Mutating a minibinder against a sablefish interleukin-15-like protein

A glutamate on a helix of the target, interleukin-15-like isoform X1 from Anoplopoma fimbria, meets the starting binder in two ways: it pairs with a lysine, and it lies against two hydrophobic side chains. The binder is a 91-residue miniprotein that touches the target mainly through its strands.

Target sequence: MLRGRLSPASLYLCLVCLLGLPTQPAAKPCRTEDLLTRLNKTIINTTLQDLTSRLYTPTREDFQQKCPRSTLRCLSAEIHVLFEEWKTITVQAPGELRMKSMLEKLQLYFSEKEPMCRKCELLQEKNAEEFLKQLHEIIQMANMICSKDF

Starting binder sequence: GVQKIVFDSPARKQQMILFVPLSSNLSPELIQKLADHLESVKDLSVDEIIEKLAEFLEKNGGEIKEVERAERVVKVQFSLQGEPLVLLIRQ

Predicted structure:
Amino acid sequence: MLRGRLSPASLYLCLVCLLGLPTQPAAKPCRTEDLLTRLNKTIINTTLQDLTSRLYTPTREDFQQKCPRSTLRCLSAEIHVLFEEWKTITVQAPGELRMKSMLEKLQLYFSEKEPMCRKCELLQEKNAEEFLKQLHEIIQMANMICSKDF
Amino acid sequence: GVQKIVFDSPARKQQMILFVPLSSNLSPELIQKLADHLESVKDLSVDEIIEKLAEFLEKNGGEIKEVERAERVVKVQFSLQGEPLVLLIRQ
């Protein structure tokens, strides 16, 4: 009986199935862990209390139900506003570029089709601490979505 | 340290923050003159505010050094009587 002979390609496919190796189904993976770590460090920075900027702050509903991409874009723009004040008042300001870059890349995970989104400047204004805590919650929600898609 | 002076324009959904280093040698009178000027122009467009600031600086011994523009914020670095100052304009 000669049924036991498998081609190298068939054997490879069997090993992939048996080992449970992931096949990447999504277009772009969602990366939130480094962003959450940086947000935690930013929030506990003691110079945060010296900031006076008020920041347009999306709600959780803006992200979850209607406008995840527009929400992340607004948050990224407001991060730049916040850090421009922060670096002006102290050399102890945390770095902005990695956080902004990661937010911009996270936007690309979500659909461009958002027809009924409120402009960023129409959102409620919050102080720096409230803004960063809301941002952290929104990124935690994004992390949950990323986990479900894998 | 810095002193912060805030100028709100609800009509334009616009806020300016003037940053004056506490180590600055600027007289309180000149700082107040600058603050009064910024208050008088706060409801203008960003480009008009920068133009009016440049006119003020020319008359009072200063100059704009750099203007950095981003989507929701403009940062203006300038000098007045040789002292560095920063104006941040948020929309």

That glutamate is the target's E85. All structures and outcomes here come from computation, and none is a measurement. Each trial mutates the baseline, meaning the best binder so far, which at first is the starting design.

1. Is V2M likely to strengthen binding? Result: No, it is probably neutral. On the binder's first strand, V2 rests against target I89, whereas methionine only grazes target T88. Losing that small hydrophobic contact appears to cost little, and the baseline stays as it is.

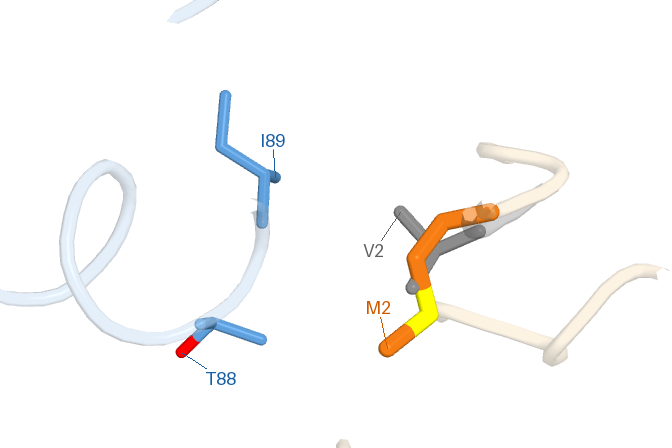
V2M beside target T88 and I89, with the old side chain in gray, the new one in orange and target residues in blue. Each close-up shows one of several predicted models, with close polar atoms joined by dashes; the description keeps to bonds found in a majority of the models.

2. Do K4L, E71R and V86S together weaken predicted binding? Result: Yes, they do. Binder K4 hydrogen-bonds to target T52 and the D50 backbone and forms a salt bridge with E85. Binder E71, in a loop, skims target A77, and V86, on the fifth strand, leans on target T88. The variant cannot be placed reliably, so its contacts are unknown. Leucine cannot make lysine's polar bonds and serine offers less nonpolar surface than valine, so either may contribute. The set is dropped.

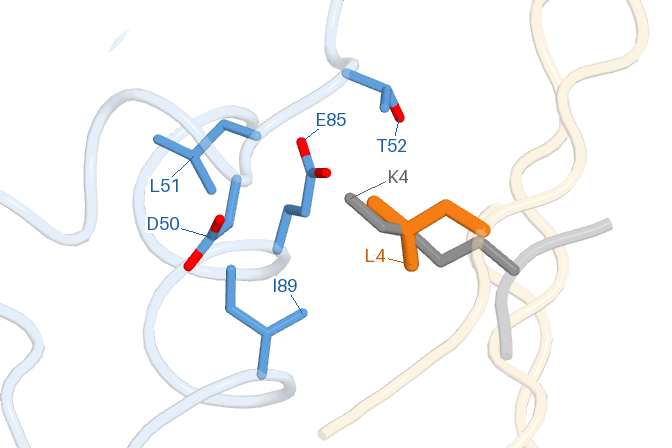
K4L with target D50, L51, T52, E85 and I89.

3. Is the variant with R72M, L88F and Q91Y expected to hold onto the target as well as before? Result: No, it is predicted to hold on far less well. The binder's loop residue R72 touches target A77 and C120 and pairs with E121. Binder L88, on the fifth strand, lies against target E84 and E85, while the terminal Q91 brushes target Y56. No dependable arrangement emerges for the variant, which is discarded. A lost salt bridge or an ill-fitting ring could be responsible.

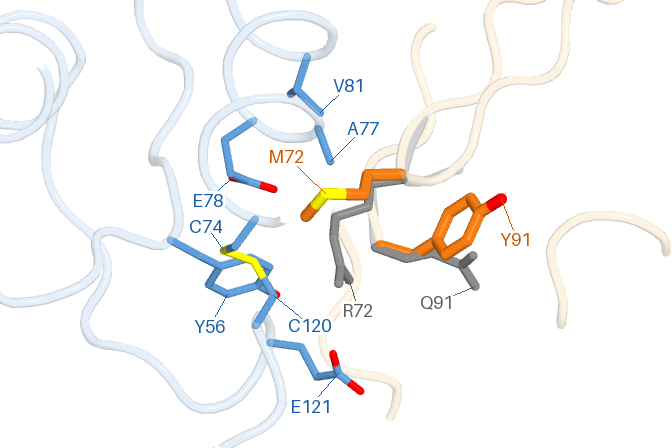
R72M and Q91Y laid onto the baseline's pose, near target Y56, A77, C120 and E121.

4. What does E68D do to predicted binding? Result: Nothing notable; it holds steady. E68, on the binder's third strand, sits near another negative charge, target E84. The shorter aspartate makes no lasting contact, and binder A70 settles against target H80. Any relief from repulsion seems too small to matter, so the baseline keeps E68.

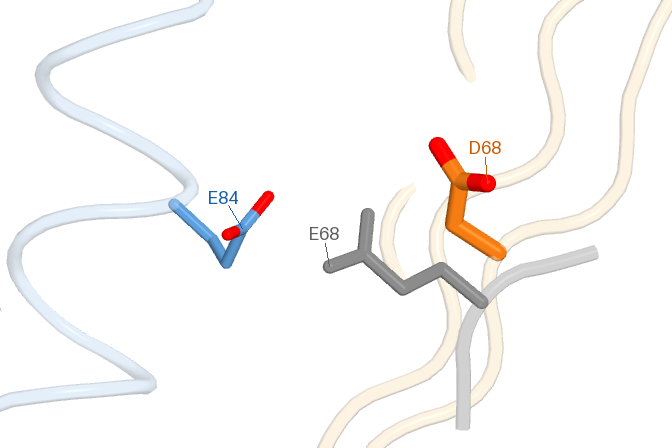
E68D beside target E84.

5. Does combining K4V, A70L and K75Y help or hurt in the model? Result: It hurts greatly. Valine cannot supply the polar bonds of binder K4, and tyrosine cannot replace the salt bridge from K75, on the fourth strand, to target E84. Binder A70, which only just reaches target H80, becomes much bulkier. With the variant's position uncertain, losing both lysines is only a plausible explanation. Nothing is carried forward.

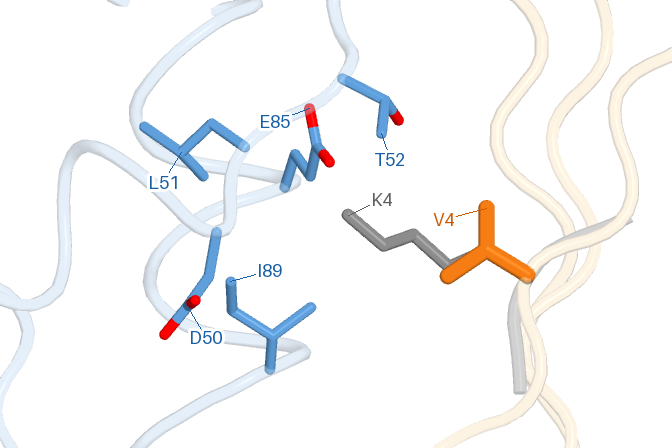
K4V laid onto the baseline's pose, near target D50, T52, E85 and I89.

6. Does L88K give this binder better predicted affinity than the baseline has? Result: No, far poorer. Binder L88 lies against target E84 and E85, so a positive charge might seem a natural partner, yet the lysine variant finds no convincing placement. Glutamate has nonpolar carbons beneath its charged tip, and leucine probably fits against these in a way that lysine cannot. L88 stays.

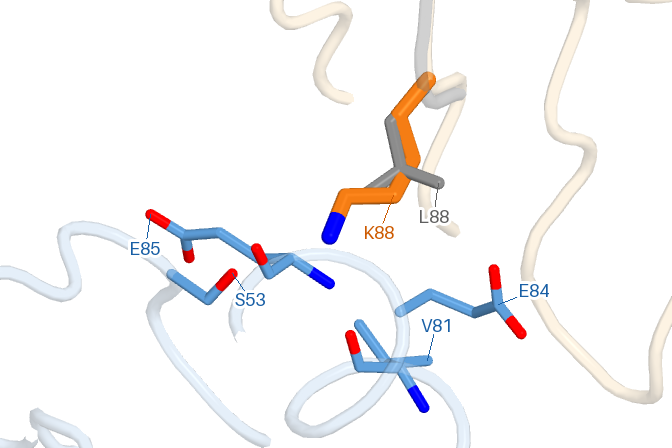
L88K laid onto the baseline's pose, among target S53, V81, E84 and E85.

7. Are V2T, K4R and K75R likely to strengthen binding? Result: No, they probably weaken it. Threonine adds a hydroxyl where valine meets target I89. The arginines keep the positive charges that pair with target E85 and E84, but have larger, flatter ends. The modelled complex is too uncertain to show which change matters, though preserving charge is evidently not enough to protect this combination. The baseline is unchanged.

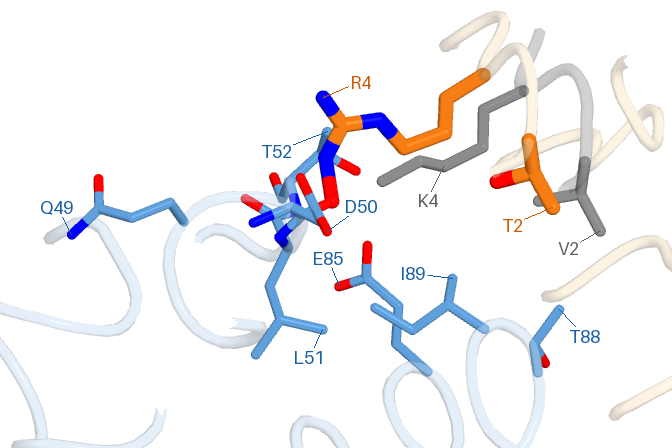
K4R and V2T near target D50, T52, E85, T88 and I89.

8. Does F19S weaken predicted binding? Result: Yes, it does. From the binder's second strand, the F19 ring covers target E85, T88 and I89. The variant's contacts cannot be read with confidence, but a small, polar serine would presumably leave that patch of helix uncovered. F19 is retained.

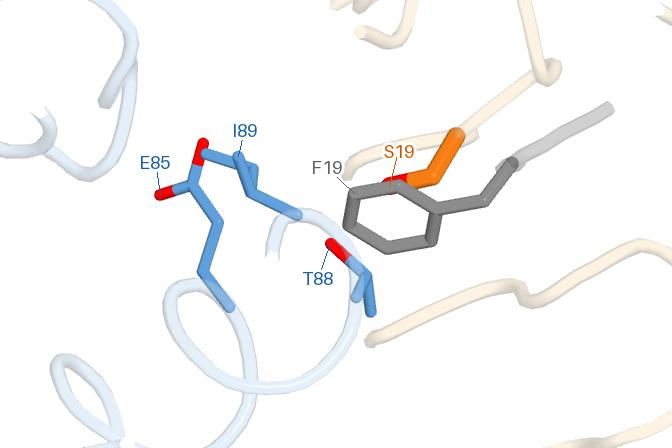
F19S facing target E85, T88 and I89.

9. With K4Y, R72L and V73L, does the modelled binder still hold onto the target as well as before? Result: No, it is expected to hold on much less well. The mutations remove the charges that pair with target E85 and E121, and enlarge a fourth-strand valine that nestles against target H80 and V81. There is no trustworthy structure to separate these effects, and all three are set aside.

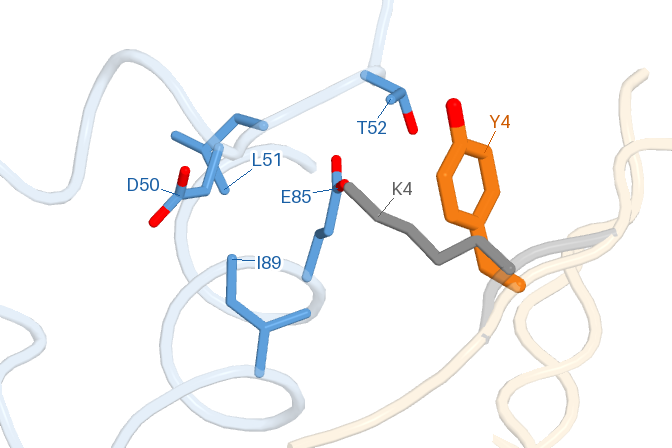
K4Y laid onto the baseline's pose, beside target D50, T52, E85 and I89.

10. What do A70E, R72Q and V86L do to predicted binding? Result: They weaken it sharply. A70E puts an acid near target H80, on a helix already rich in glutamates. R72Q removes the charge that pairs with target E121, and V86L adds bulk against target T88. A more negative binder may suit this acidic surface poorly, although the variant's placement is too doubtful to confirm that. The baseline stands.

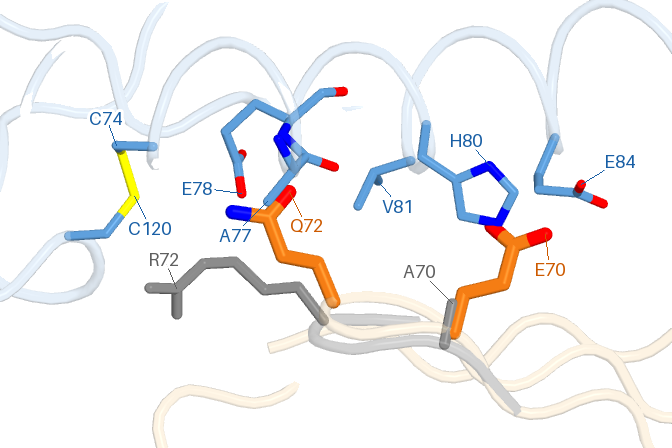
R72Q and A70E laid onto the baseline's pose, near target A77, E78, H80, E84 and C120.

11. Do K4S, F19Y and K75Y help or hurt predicted binding? Result: They hurt it badly. The lysines that bridge to target E85 and E84 are both gone, and the ring over target T88 and I89 gains a hydroxyl. The new contacts are unresolved. K75Y also appears in trial 5, but has companions both times and cannot be blamed alone. None of the three is kept.

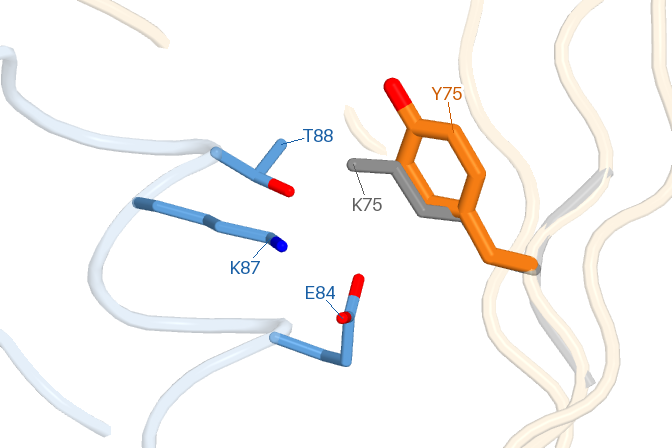
K75Y laid onto the baseline's pose, next to target E84, K87 and T88.

12. Do K4F, K75P and V86I give better computed affinity than the baseline has? Result: No, much poorer. Again neither salt bridge to target E84 or E85 can form, and the side chain against target T88 grows slightly. Proline also lacks a backbone NH and may disrupt the binder's fourth strand. The variant has no reliable bound structure in which to check this, and it is not adopted.

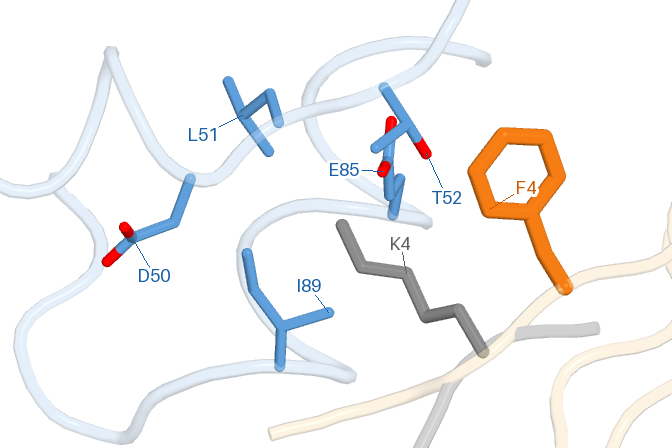
K4F with target D50, L51, T52, E85 and I89.

13. Are V2M, Q15R and R72K likely to strengthen binding? Result: Yes, likely. On the binder's second strand, Q15 only brushes target S53 and R54, whereas arginine lies against R54 despite their like charges. Binder K72 keeps the contact with target A77 but gives up C120 and E121. Binder R90, on the fifth strand, gains a salt bridge to target E78 while losing one to E125 and a hydrogen bond to Y56. M2 trades target I89 for a light touch on T88, as in the neutral trial 1, so the gain more plausibly involves the other two mutations, neither tested alone. All three enter the baseline.

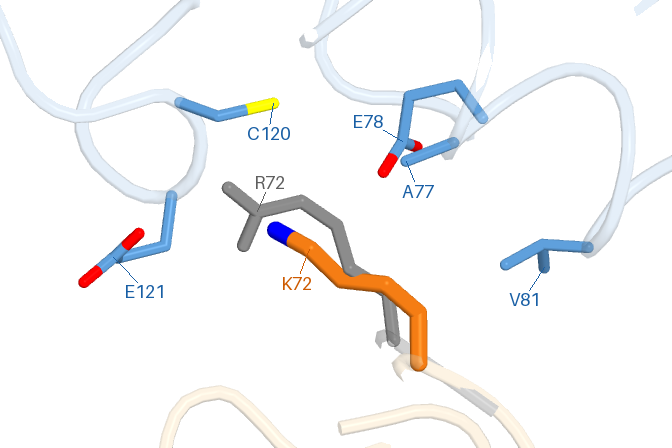
R72K with target A77, E78, V81, C120 and E121.

14. Does K4Q weaken predicted binding? Result: No, it strengthens it greatly. Glutamine gives up the salt bridge to target E85 but keeps the hydrogen bond to the D50 backbone and the packing against T52. It adds contact with target I89 and a hydrogen bond to T52, which the current baseline's lysine lacks. Elsewhere, binder I17 settles onto target E85, and binder K75 comes near the like-charged target K87. A neutral amide that both donates and accepts hydrogen bonds seems to suit this spot better than a charge. K4Q joins the baseline.

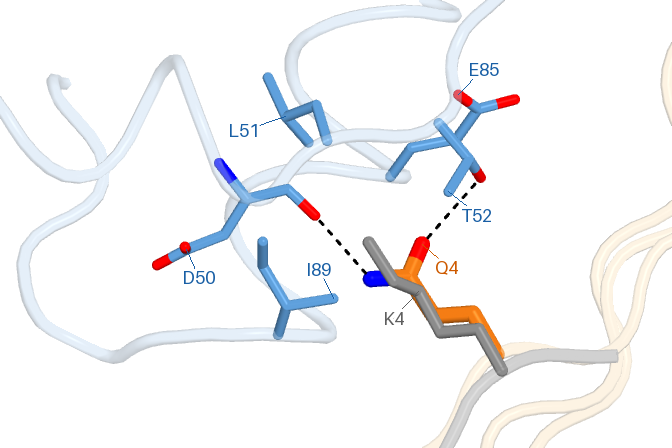
K4Q with target D50, L51, T52, E85 and I89.

15. Is the variant with Q4E, I17F and L88I expected to hold onto the target as well as before? Result: No, its predicted hold is far weaker. Q4E replaces the amide with an acid that cannot donate a hydrogen bond and may be repelled by target D50 and E85. I17F, on the second strand, and L88I reshape two side chains that rest on target E85. The variant's position is uncertain, and any of the three could contribute. They are left out.

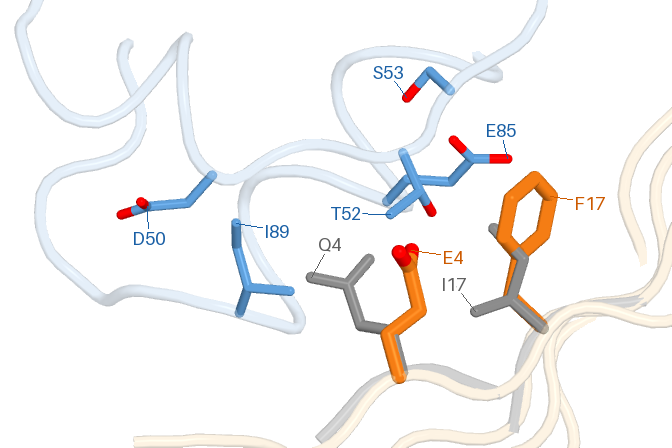
Q4E and I17F laid onto the baseline's pose, near target D50, T52, S53, E85 and I89.

The best design overall comes from trial 14. It carries V2M, K4Q, Q15R and R72K, and is predicted to bind far better than the starting design.

Final binder sequence: GMQQIVFDSPARKQRMILFVPLSSNLSPELIQKLADHLESVKDLSVDEIIEKLAEFLEKNGGEIKEVERAEKVVKVQFSLQGEPLVLLIRQ

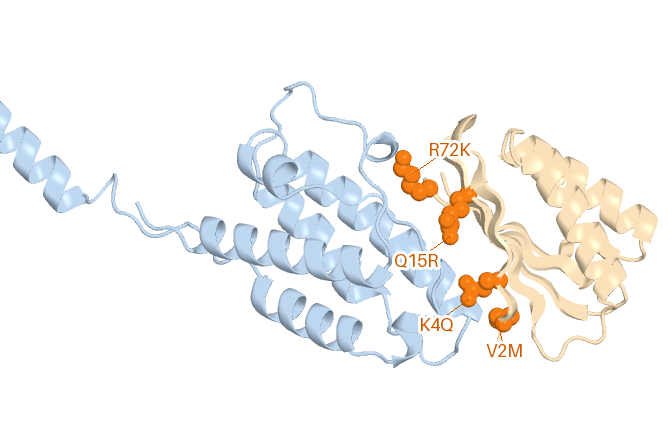
The whole final complex, with the target in pale blue, the binder in pale orange and the side chains that differ from the start as orange spheres.

Against this target, the predictions favor hydrophobic cover over the helix bearing E84, E85, T88 and I89, supplied by binder I17, F19, V86 and L88. Single mutations support leucine over lysine at binder position 88, and phenylalanine over serine at 19. At position 4 they favor glutamine, hydrogen-bonded to target T52 and the D50 backbone. Every other replacement there fares worse, though always alongside other mutations.

Around this core, the favored binder has basic side chains: K75 pairs with target E84, R90 pairs with target E78, and K72 touches target A77. In the final model, binder R15 lies against target R54 and hydrogen-bonds to the T52 backbone. None of these is tested alone. Binder positions 2 and 68 tolerate methionine and aspartate respectively. The predictions argue against putting charged or small polar residues into the hydrophobic patch and, less directly, against adding acids or replacing K75. A nearby target glutamate is not enough reason to choose lysine.